# Recognition of a tomato leucine-rich repeat protein by a nanobody

The target was a leucine-rich repeat-containing N-terminal plant-type domain-containing protein from Solanum lycopersicum.

Target sequence: MHVIALTDNYLTGNLPITICDHLPDLKGLYLCKNSLDGVIPPNLEKCRKLQKLELGDNEFIGTLPRELANLTALTYLYISDLHLEGEIPMEFGNLQKLHELDLAQNEVTGSVPHNIFNMSALQNIDFGENKLSGKQAAQPTPYKCTLLAKLRYLDHLNLS

Starting nanobody, numbered sequentially rather than by an antibody scheme: EVQLVESGGGLVQPGGSLRLSCAASGRTISTFDSGWYRQAPGKGRELVAGIDNIEIPPGYADSVKGRFTISRDNAKNTLYLQMNSLRPEDTAVYYCAFLDPRSRSSSEDEFDYWGQGTLVTVSS

Predicted starting complex, target first:
Amino acid sequence: MHVIALTDNYLTGNLPITICDHLPDLKGLYLCKNSLDGVIPPNLEKCRKLQKLELGDNEFIGTLPRELANLTALTYLYISDLHLEGEIPMEFGNLQKLHELDLAQNEVTGSVPHNIFNMSALQNIDFGENKLSGKQAAQPTPYKCTLLAKLRYLDHLNLS
Amino acid sequence: EVQLVESGGGLVQPGGSLRLSCAASGRTISTFDSGWYRQAPGKGRELVAGIDNIEIPPGYADSVKGRFTISRDNAKNTLYLQMNSLRPEDTAVYYCAFLDPRSRSSSEDEFDYWGQGTLVTVSS
Repeated sequence: MHVIALTDNYLTGNLPITICDHLPDLKGLYLCKNSLDGVIPPNLEKCRKLQKLELGDNEFIGTLPRELANLTALTYLYISDLHLEGEIPMEFGNLQKLHELDLAQNEVTGSVPHNIFNMSALQNIDFGENKLSGKQAAQPTPYKCTLLAKLRYLDHLNLS
Repeated sequence: EVQLVESGGGLVQPGGSLRLSCAASGRTISTFDSGWYRQAPGKGRELVAGIDNIEIPPGYADSVKGRFTISRDNAKNTLYLQMNSLRPEDTAVYYCAFLDPRSRSSSEDEFDYWGQGTLVTVSS
């Protein structure tokens, strides 16, 4: 299985900590616009081929797991419109293939780690509407969740 | 500026085949999520096939699964829809569409770039 695409459904509850144990080839996880809660599991690092992670517009809480920086294939990370808190892990600077990083509209604190600005693949970044130190001058265009998720939702539904 | 030129529509009998093309200019289409929509008379637009901007298999609506094949030729910067075993209910205007996650578009629920549409009529 290469993709789990359940964007814009009525999902509730936690993202299973075992989600990656049976999905070694997972490249995309598209779960935007649901009512998922609990923490973002650090065990997502076990999905070592993951390229696109879209968890935005849910009810996730807690901190950003530093372990997400071990997803070295990650190209798109959308984790906005949640209830995330704490600081941005400096390890996120290790995501050398990341093109898009969006964590806007959370409760994230502290300063942006300096090494994030040295990520040469990064093309768009949105830290707006958080509790970060420093002043935001303008908001970038919001990240758009993959609209193709409805096609893939019907292909495979086994998440247990 | 991204511009899209669709072609390949027409009149075909039930059971027939057509291949739609969407030639893009301005930007490389591999950076977009790409799809084909259709709109039958009096109905809303329906997403029938899509390719992600990462390397995963294409997705299809149940109504076309096994009959339609979406593909992309990056060297020609062109998106295709091979439509086989056509039925009268496939009659619609078909649109190619591209979504840029970095787009300056104001709508979160719409693709950013659309072709003008090409009519497919399936009739005896």

All structures and binding changes described here were predicted by computer, and none was measured experimentally.

## Step 1. E108D

The CDR3 replacement E108D gave a much poorer predicted binder, and the starting design remained the incumbent. Glu108 had only grazed the target's Lys33, Lys144 and Leu147, yet the variant could not be placed reliably. Aspartate keeps the charge but is a methylene shorter, so reach may have mattered, although such faint contacts did not explain so large a loss.

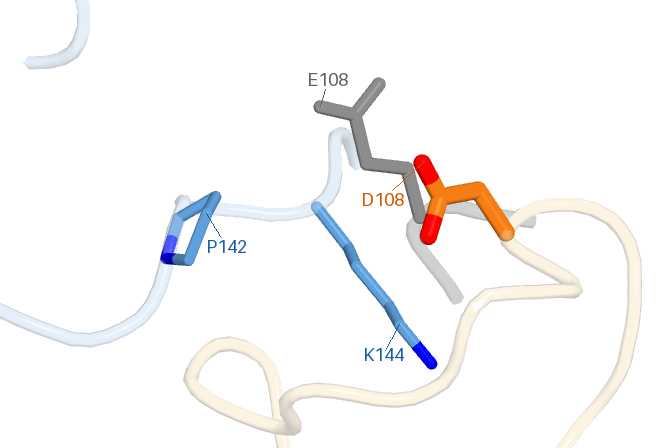
E108D near target Pro142 and Lys144, with the old side chain gray, the new one orange and target residues blue. Throughout, dashed lines are the polar contacts of just the one model drawn; the discussion ignores those that don't recur across predictions.

## Step 2. D33A

With D33A in CDR1, the nanobody was a far poorer predicted binder. Asp33 had formed a salt bridge with the target's Lys52 and rested against Leu148. Alanine cannot pair with a lysine, and no dependable complex emerged, suggesting that Lys52 needed an acidic partner.

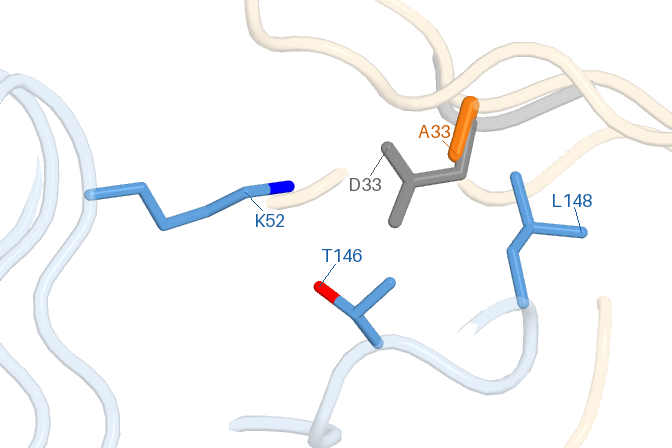
D33A, laid onto the earlier design's pose, with target Lys52, Thr146 and Leu148.

## Step 3. S34T

S34T, also in CDR1, made a poorer predicted binder. Ser34 had merely brushed the target's Leu148, and the variant's position on the target was uncertain. Threonine's extra methyl group may have crowded the base of the loop, but the contacts offered no clear cause.

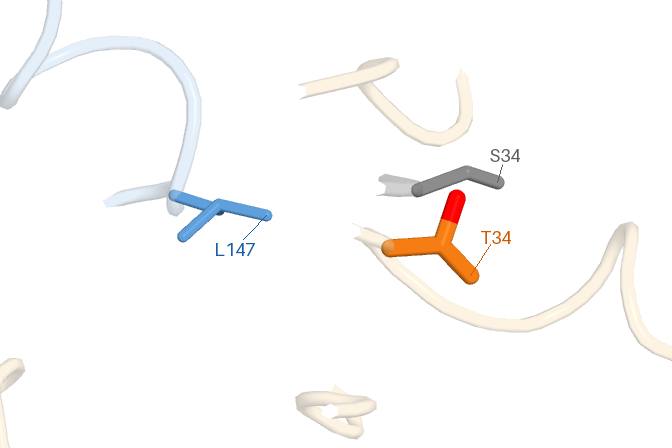
S34T with target Leu147.

## Step 4. P58I

The CDR2 replacement P58I produced a much better predicted binder, which became the incumbent. Pro58 had made only glancing contact with the target's Arg152, whereas Ile58 settled against Leu148. Covering a leucine with a branched hydrocarbon is generally favorable, and removing proline may also have freed the backbone.

The nanobody moved as well. Its hydrogen bonds to the target's Lys144 now came from Ser103 and the Ser105 backbone instead of the Ser107 backbone, and Asp112 lost its salt bridge to that lysine. The gain may therefore have reflected the whole rearrangement.

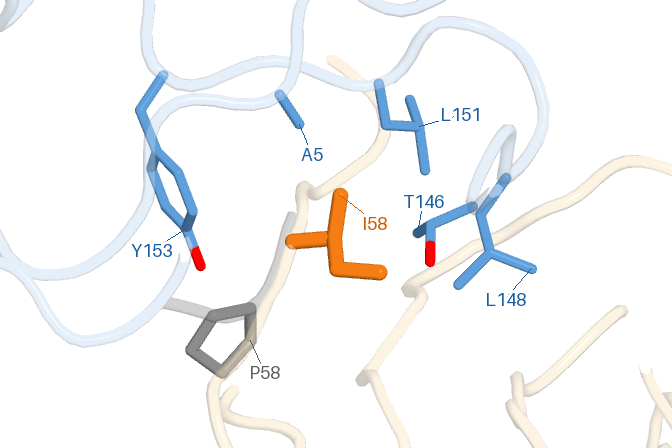
P58I, with the old binder laid onto the new pose, near target Leu148, Leu151 and Tyr153.

## Step 5. R102D

A far poorer predicted binder resulted from R102D in CDR3. The nanobody's Arg102 had formed salt bridges with the target's Glu100, Asp102 and Asp126, hydrogen-bonded to Thr141, and lain against Gln139 and Tyr143. Reversing the charge probably turned attraction to this acidic cluster into repulsion, and the variant found no convincing binding mode.

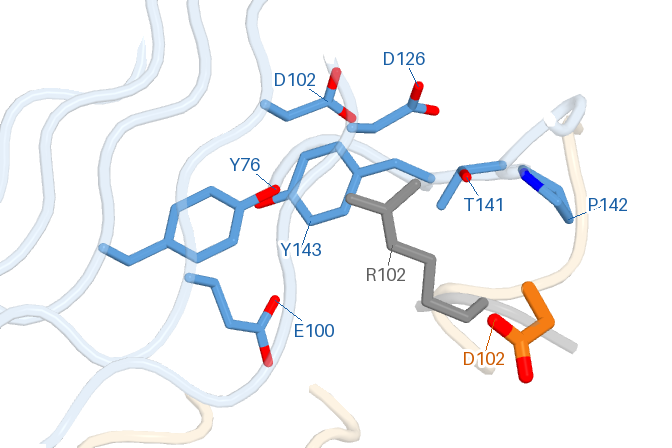
R102D with target Glu100, Asp102, Asp126 and Tyr143.

## Step 6. P57D

P57D in CDR2 yielded a poorer predicted binder. Pro57 had lacked any consistent contact, while Asp57 met the target's Val3, Tyr30 and Leu148 and formed a salt bridge with Arg152. However, the nanobody's Ile58 and Phe111 both lost hold of Leu148. Placing a carboxylate among largely nonpolar groups probably cost more than the new ion pair returned.

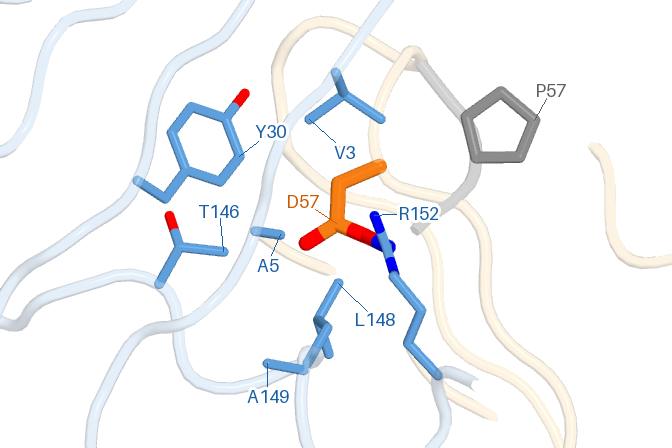
P57D with target Val3, Tyr30, Leu148 and Arg152.

## Step 7. I58A

Trimming CDR2 with I58A left a much poorer predicted binder, so Ile58 stayed. Alanine still reached the target's Leu148, but the nanobody's Phe111 no longer did, and the Ser105 backbone lost its bond to Lys144. Since both proline and alanine fared worse than isoleucine, a larger nonpolar side chain appeared to matter more than simply being rid of proline.

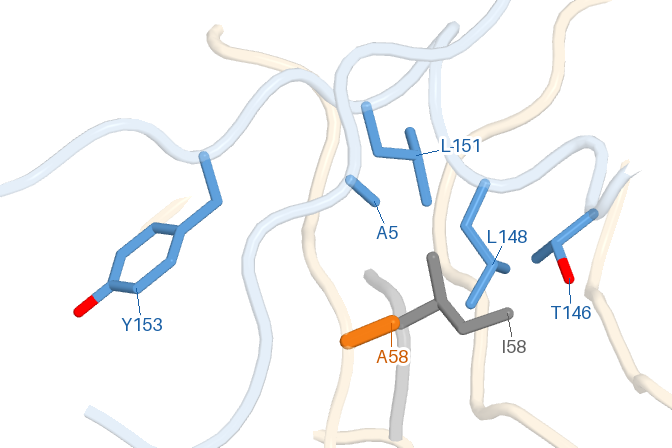
I58A with target Leu148, Leu151 and Tyr153.

## Step 8. I54W

The variant carrying I54W in CDR2 was a far poorer predicted binder. Ile54 had nestled against the target's Lys27, Gln51 and Lys52, whose side chains have hydrocarbon stretches beneath their polar tips. The rigid indole was presumably too bulky for that space, though no trustworthy complex was available to confirm a clash.

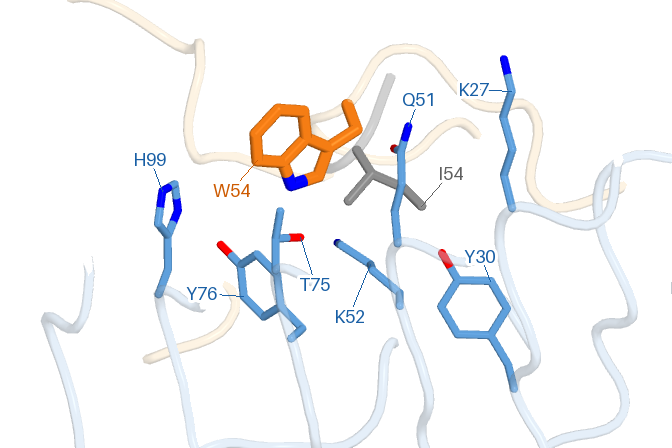
I54W with target Lys27, Gln51, Lys52 and Tyr76.

## Step 9. S103L

After S103L in CDR3, the design was a poorer predicted binder. Ser103 had hydrogen-bonded to the target's Lys144, which leucine could do only through its backbone. The nanobody's Asp100 and Asp112 picked up that lysine, but its Arg102 lost the salt bridge to target Asp126. The small hydroxyl side chain may have helped hold the loop in register.

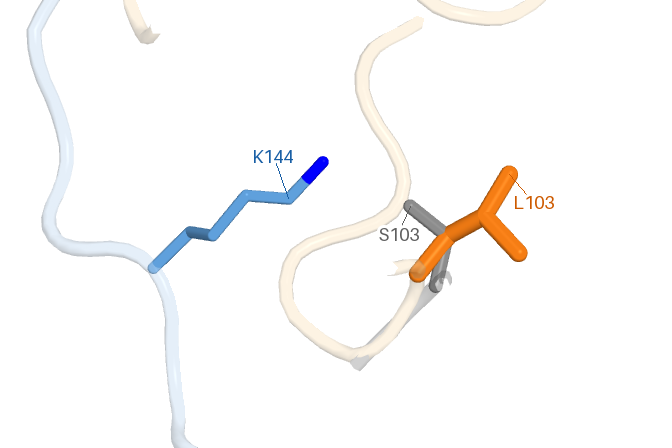
S103L with target Lys144.

## Step 10. I51L

I51L in CDR2 also gave a poorer predicted binder. Both isomers lay at the fringe of the target's Leu148, so direct contact did not explain the difference. The nanobody repositioned: its Asp52 took over the salt bridge to target Lys52 from Asp33 but stopped resting against Tyr30. Altered branching may have acted indirectly, through the shape of the loop.

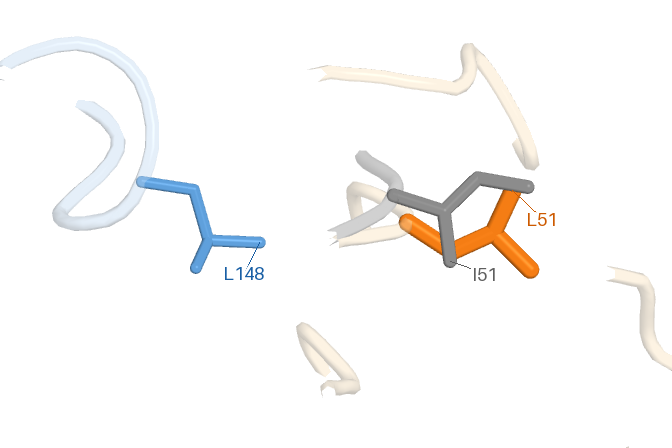
I51L with target Leu148.

## Step 11. P57L

P57L in CDR2 made a better predicted binder and joined P58I in the new incumbent. Where proline had found no lasting partner, Leu57 fitted against the target's Tyr30, Leu148, Ala149 and Leu159. Given the result with aspartate, this patch seemed to prefer an uncharged, hydrophobic occupant.

The binding geometry changed too. The nanobody's Ile58 left Leu148, framework Leu47 reached target Tyr153, and Leu99 met target Leu147. Asp52 replaced Asp33 as the partner of the target's Lys52, an exchange also seen with I51L and thus unlikely to explain the gain alone.

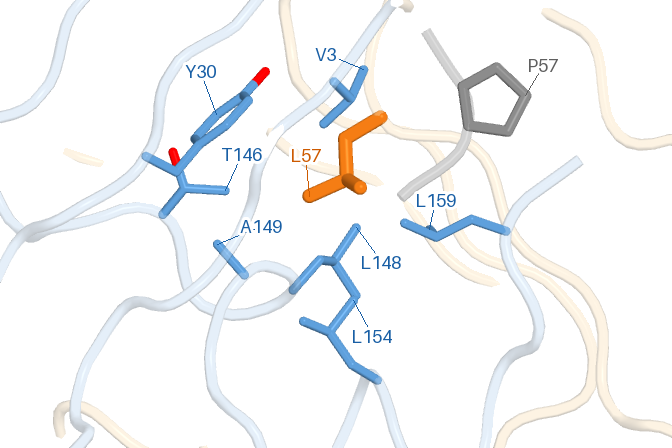
P57L with target Tyr30, Leu148, Ala149 and Leu159.

## Step 12. P101L

The CDR3 replacement P101L gave a much poorer predicted binder than the new incumbent. Pro101 had leaned on the target's Tyr143 and shared a main-chain hydrogen bond with Lys144. Leucine kept the tyrosine contact but not the bond, and in the altered complex the nanobody's Arg102 lost its bond to the target's Thr141 backbone. Proline's rigidity had probably aligned this stretch with the target loop.

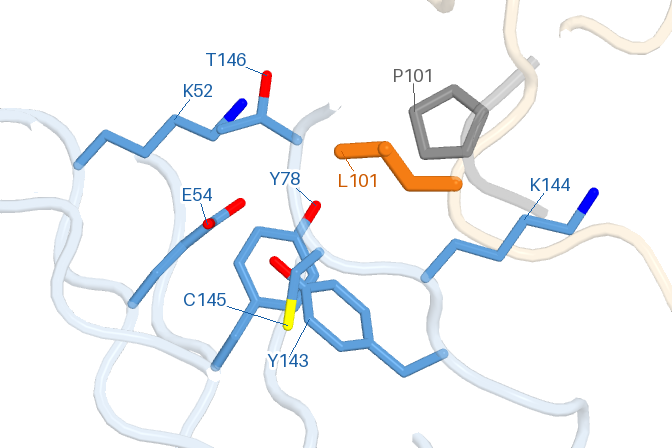
P101L with target Tyr143, Lys144 and Thr146.

## Step 13. N53W

Introducing N53W into CDR2 led to a far poorer predicted binder. Asn53 had hydrogen-bonded to the target's Lys52 and sat against Tyr76, whereas tryptophan only skimmed Lys52 and Thr75. The nanobody was displaced, its Ile54 leaving Tyr76 and its Arg102 parting from target Asp102. A compact polar group evidently suited the site better than a large ring.

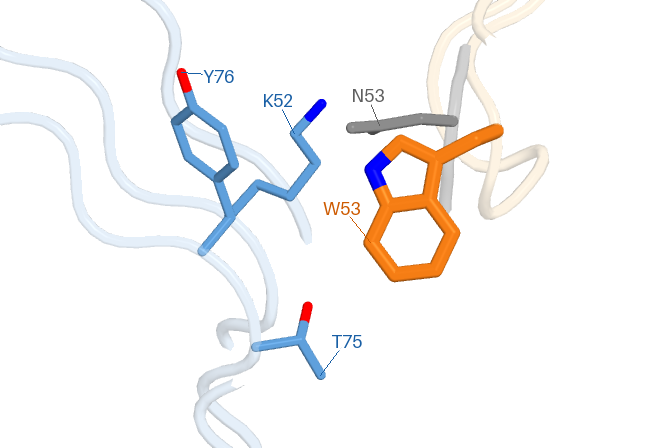
N53W with target Lys52, Thr75 and Tyr76.

## Step 14. R102K

Although it conserved the charge, R102K made a poorer predicted binder. Lysine retained salt bridges with the target's Asp102 and Asp126 and the bond to the Thr141 backbone, but lost Glu100 and Tyr143. Arginine's broad, flat guanidinium group could apparently span the acidic cluster in a way that a compact ammonium group could not.

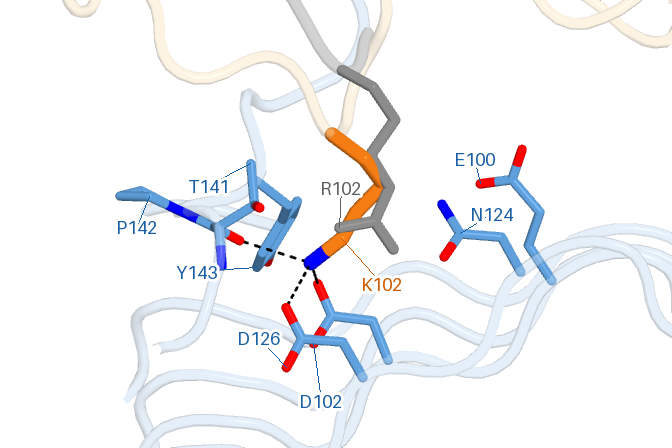
R102K with target Glu100, Asp102, Asp126 and Thr141.

## Step 15. R102Y

R102Y at the same position likewise produced a poorer predicted binder. Tyrosine lay against the target's Glu100, Asn124, Thr141 and Tyr143, but arginine's salt bridges were gone and the nanobody moved. The loss was less severe than with aspartate, perhaps because a long, planar, neutral side chain filled part of the site without repelling its acids.

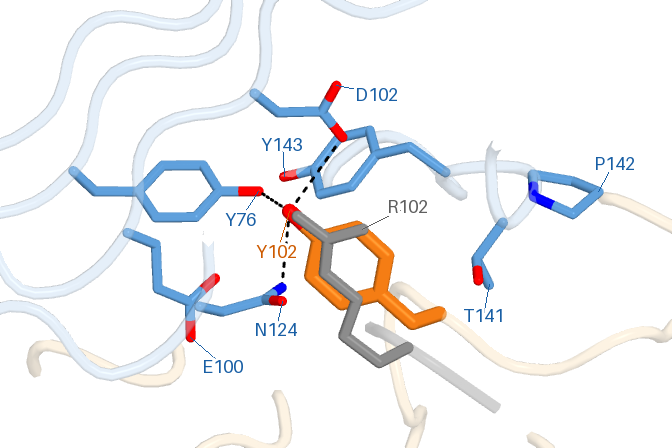
R102Y with target Glu100, Asn124, Thr141 and Tyr143.

## Step 16. R102I

With R102I, the outcome was a much poorer predicted binder. Isoleucine touched only the target's Glu100 and Asn124, and as the complex readjusted, the nanobody's Ser103 lost its bond to Lys144. Together, the replacements here suggested that positive charge and reach both counted: lysine and tyrosine each supplied part of what arginine offered, while isoleucine and aspartate supplied neither.

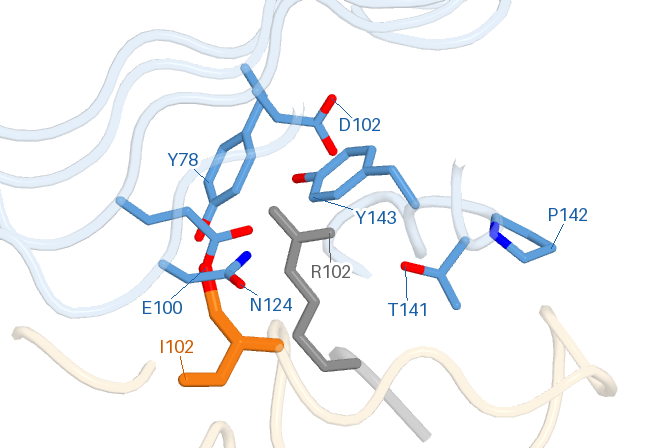
R102I with target Glu100, Asn124 and Tyr143.

## Step 17. E108P

E108P in CDR3 turned the incumbent into a far poorer predicted binder. By now Glu108 had a salt bridge with the target's Lys33 and a backbone hydrogen bond to Lys150. Proline made neither, and the nanobody shifted, loosening its CDR2 contacts with target Tyr76 and Ala149. Alongside E108D, this suggested a need for both glutamate's charge and its length, though proline may also have distorted the loop.

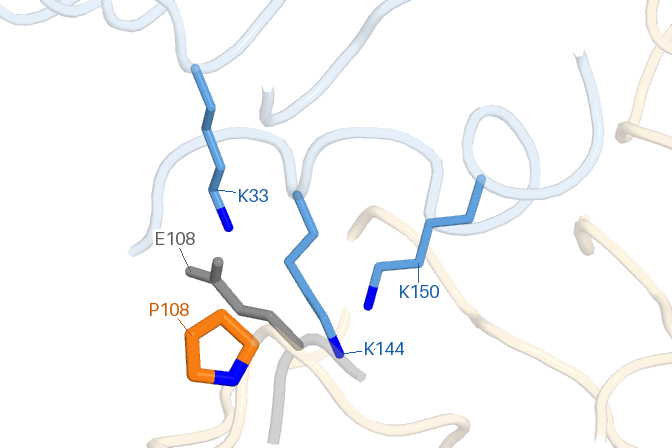
E108P with target Lys33, Lys144 and Lys150.

## Step 18. D52N

The CDR2 replacement D52N resulted in a much poorer predicted binder and was not retained. Asparagine preserved Asp52's hydrogen bond to the target's Tyr30 but not its salt bridge with Lys52. New contacts from the nanobody's Ile58 to target Leu157 and Leu159 did not compensate. Because the amide and the acid are nearly the same shape, the missing charge was the likeliest cause.

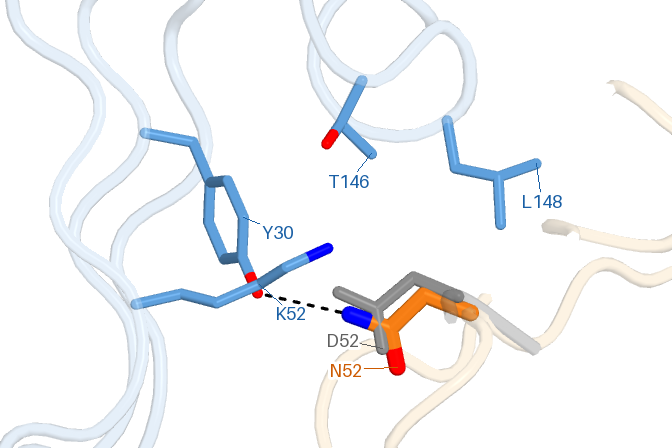
D52N with target Tyr30 and Lys52.

## What the predictions favor

The best design carried P57L+P58I and was a much better predicted binder than the starting nanobody, with a confidently modelled interface.

Final sequence: EVQLVESGGGLVQPGGSLRLSCAASGRTISTFDSGWYRQAPGKGRELVAGIDNIEILIGYADSVKGRFTISRDNAKNTLYLQMNSLRPEDTAVYYCAFLDPRSRSSSEDEFDYWGQGTLVTVSS

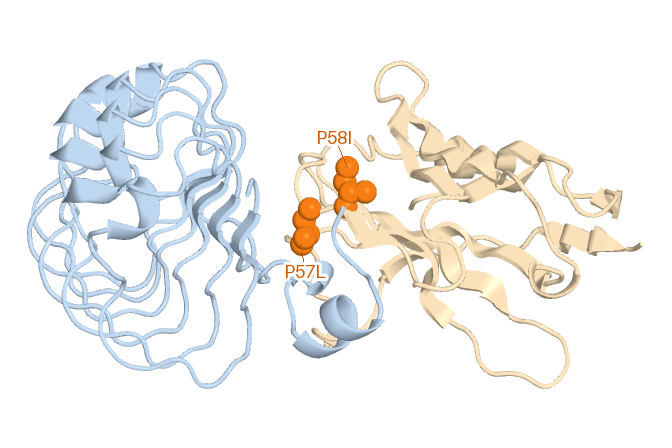
The final complex, with the target pale blue, the binder pale orange and the side chains that differ from the start as orange spheres.

The predictions favor hydrophobic cover for the target's surface around Leu148. Binder Leu57 provided it directly, with Phe111, Leu99 and Leu47 covering Leu148, Leu147 and Tyr153 between them. Isoleucine was preferred at binder position 58, although it gave up its Leu148 contact once Leu57 arrived.

Around this patch, the predictions favor closely matched charges: binder Arg102 for the target's Glu100, Asp102 and Asp126, Glu108 for Lys33, and an acid for Lys52, supplied first by Asp33 and finally by Asp52. Binder Asp109 also paired with target Lys150 and Arg152, but was never varied. Shape appeared to matter at binder Pro101 and Ser103, which followed the target's Tyr143–Lys144 loop, and at Asn53 and Ile54, which fitted beside its Lys52 and Tyr76.

On the binder, the predictions argue against tryptophan at 53 or 54, an acid at 57 or 102, alanine at 58, and neutralizing the partner of the target's Lys52. They also discourage assuming that a conservative replacement is harmless, since E108D, S34T, I51L, R102K and D52N each gave a poorer predicted binder.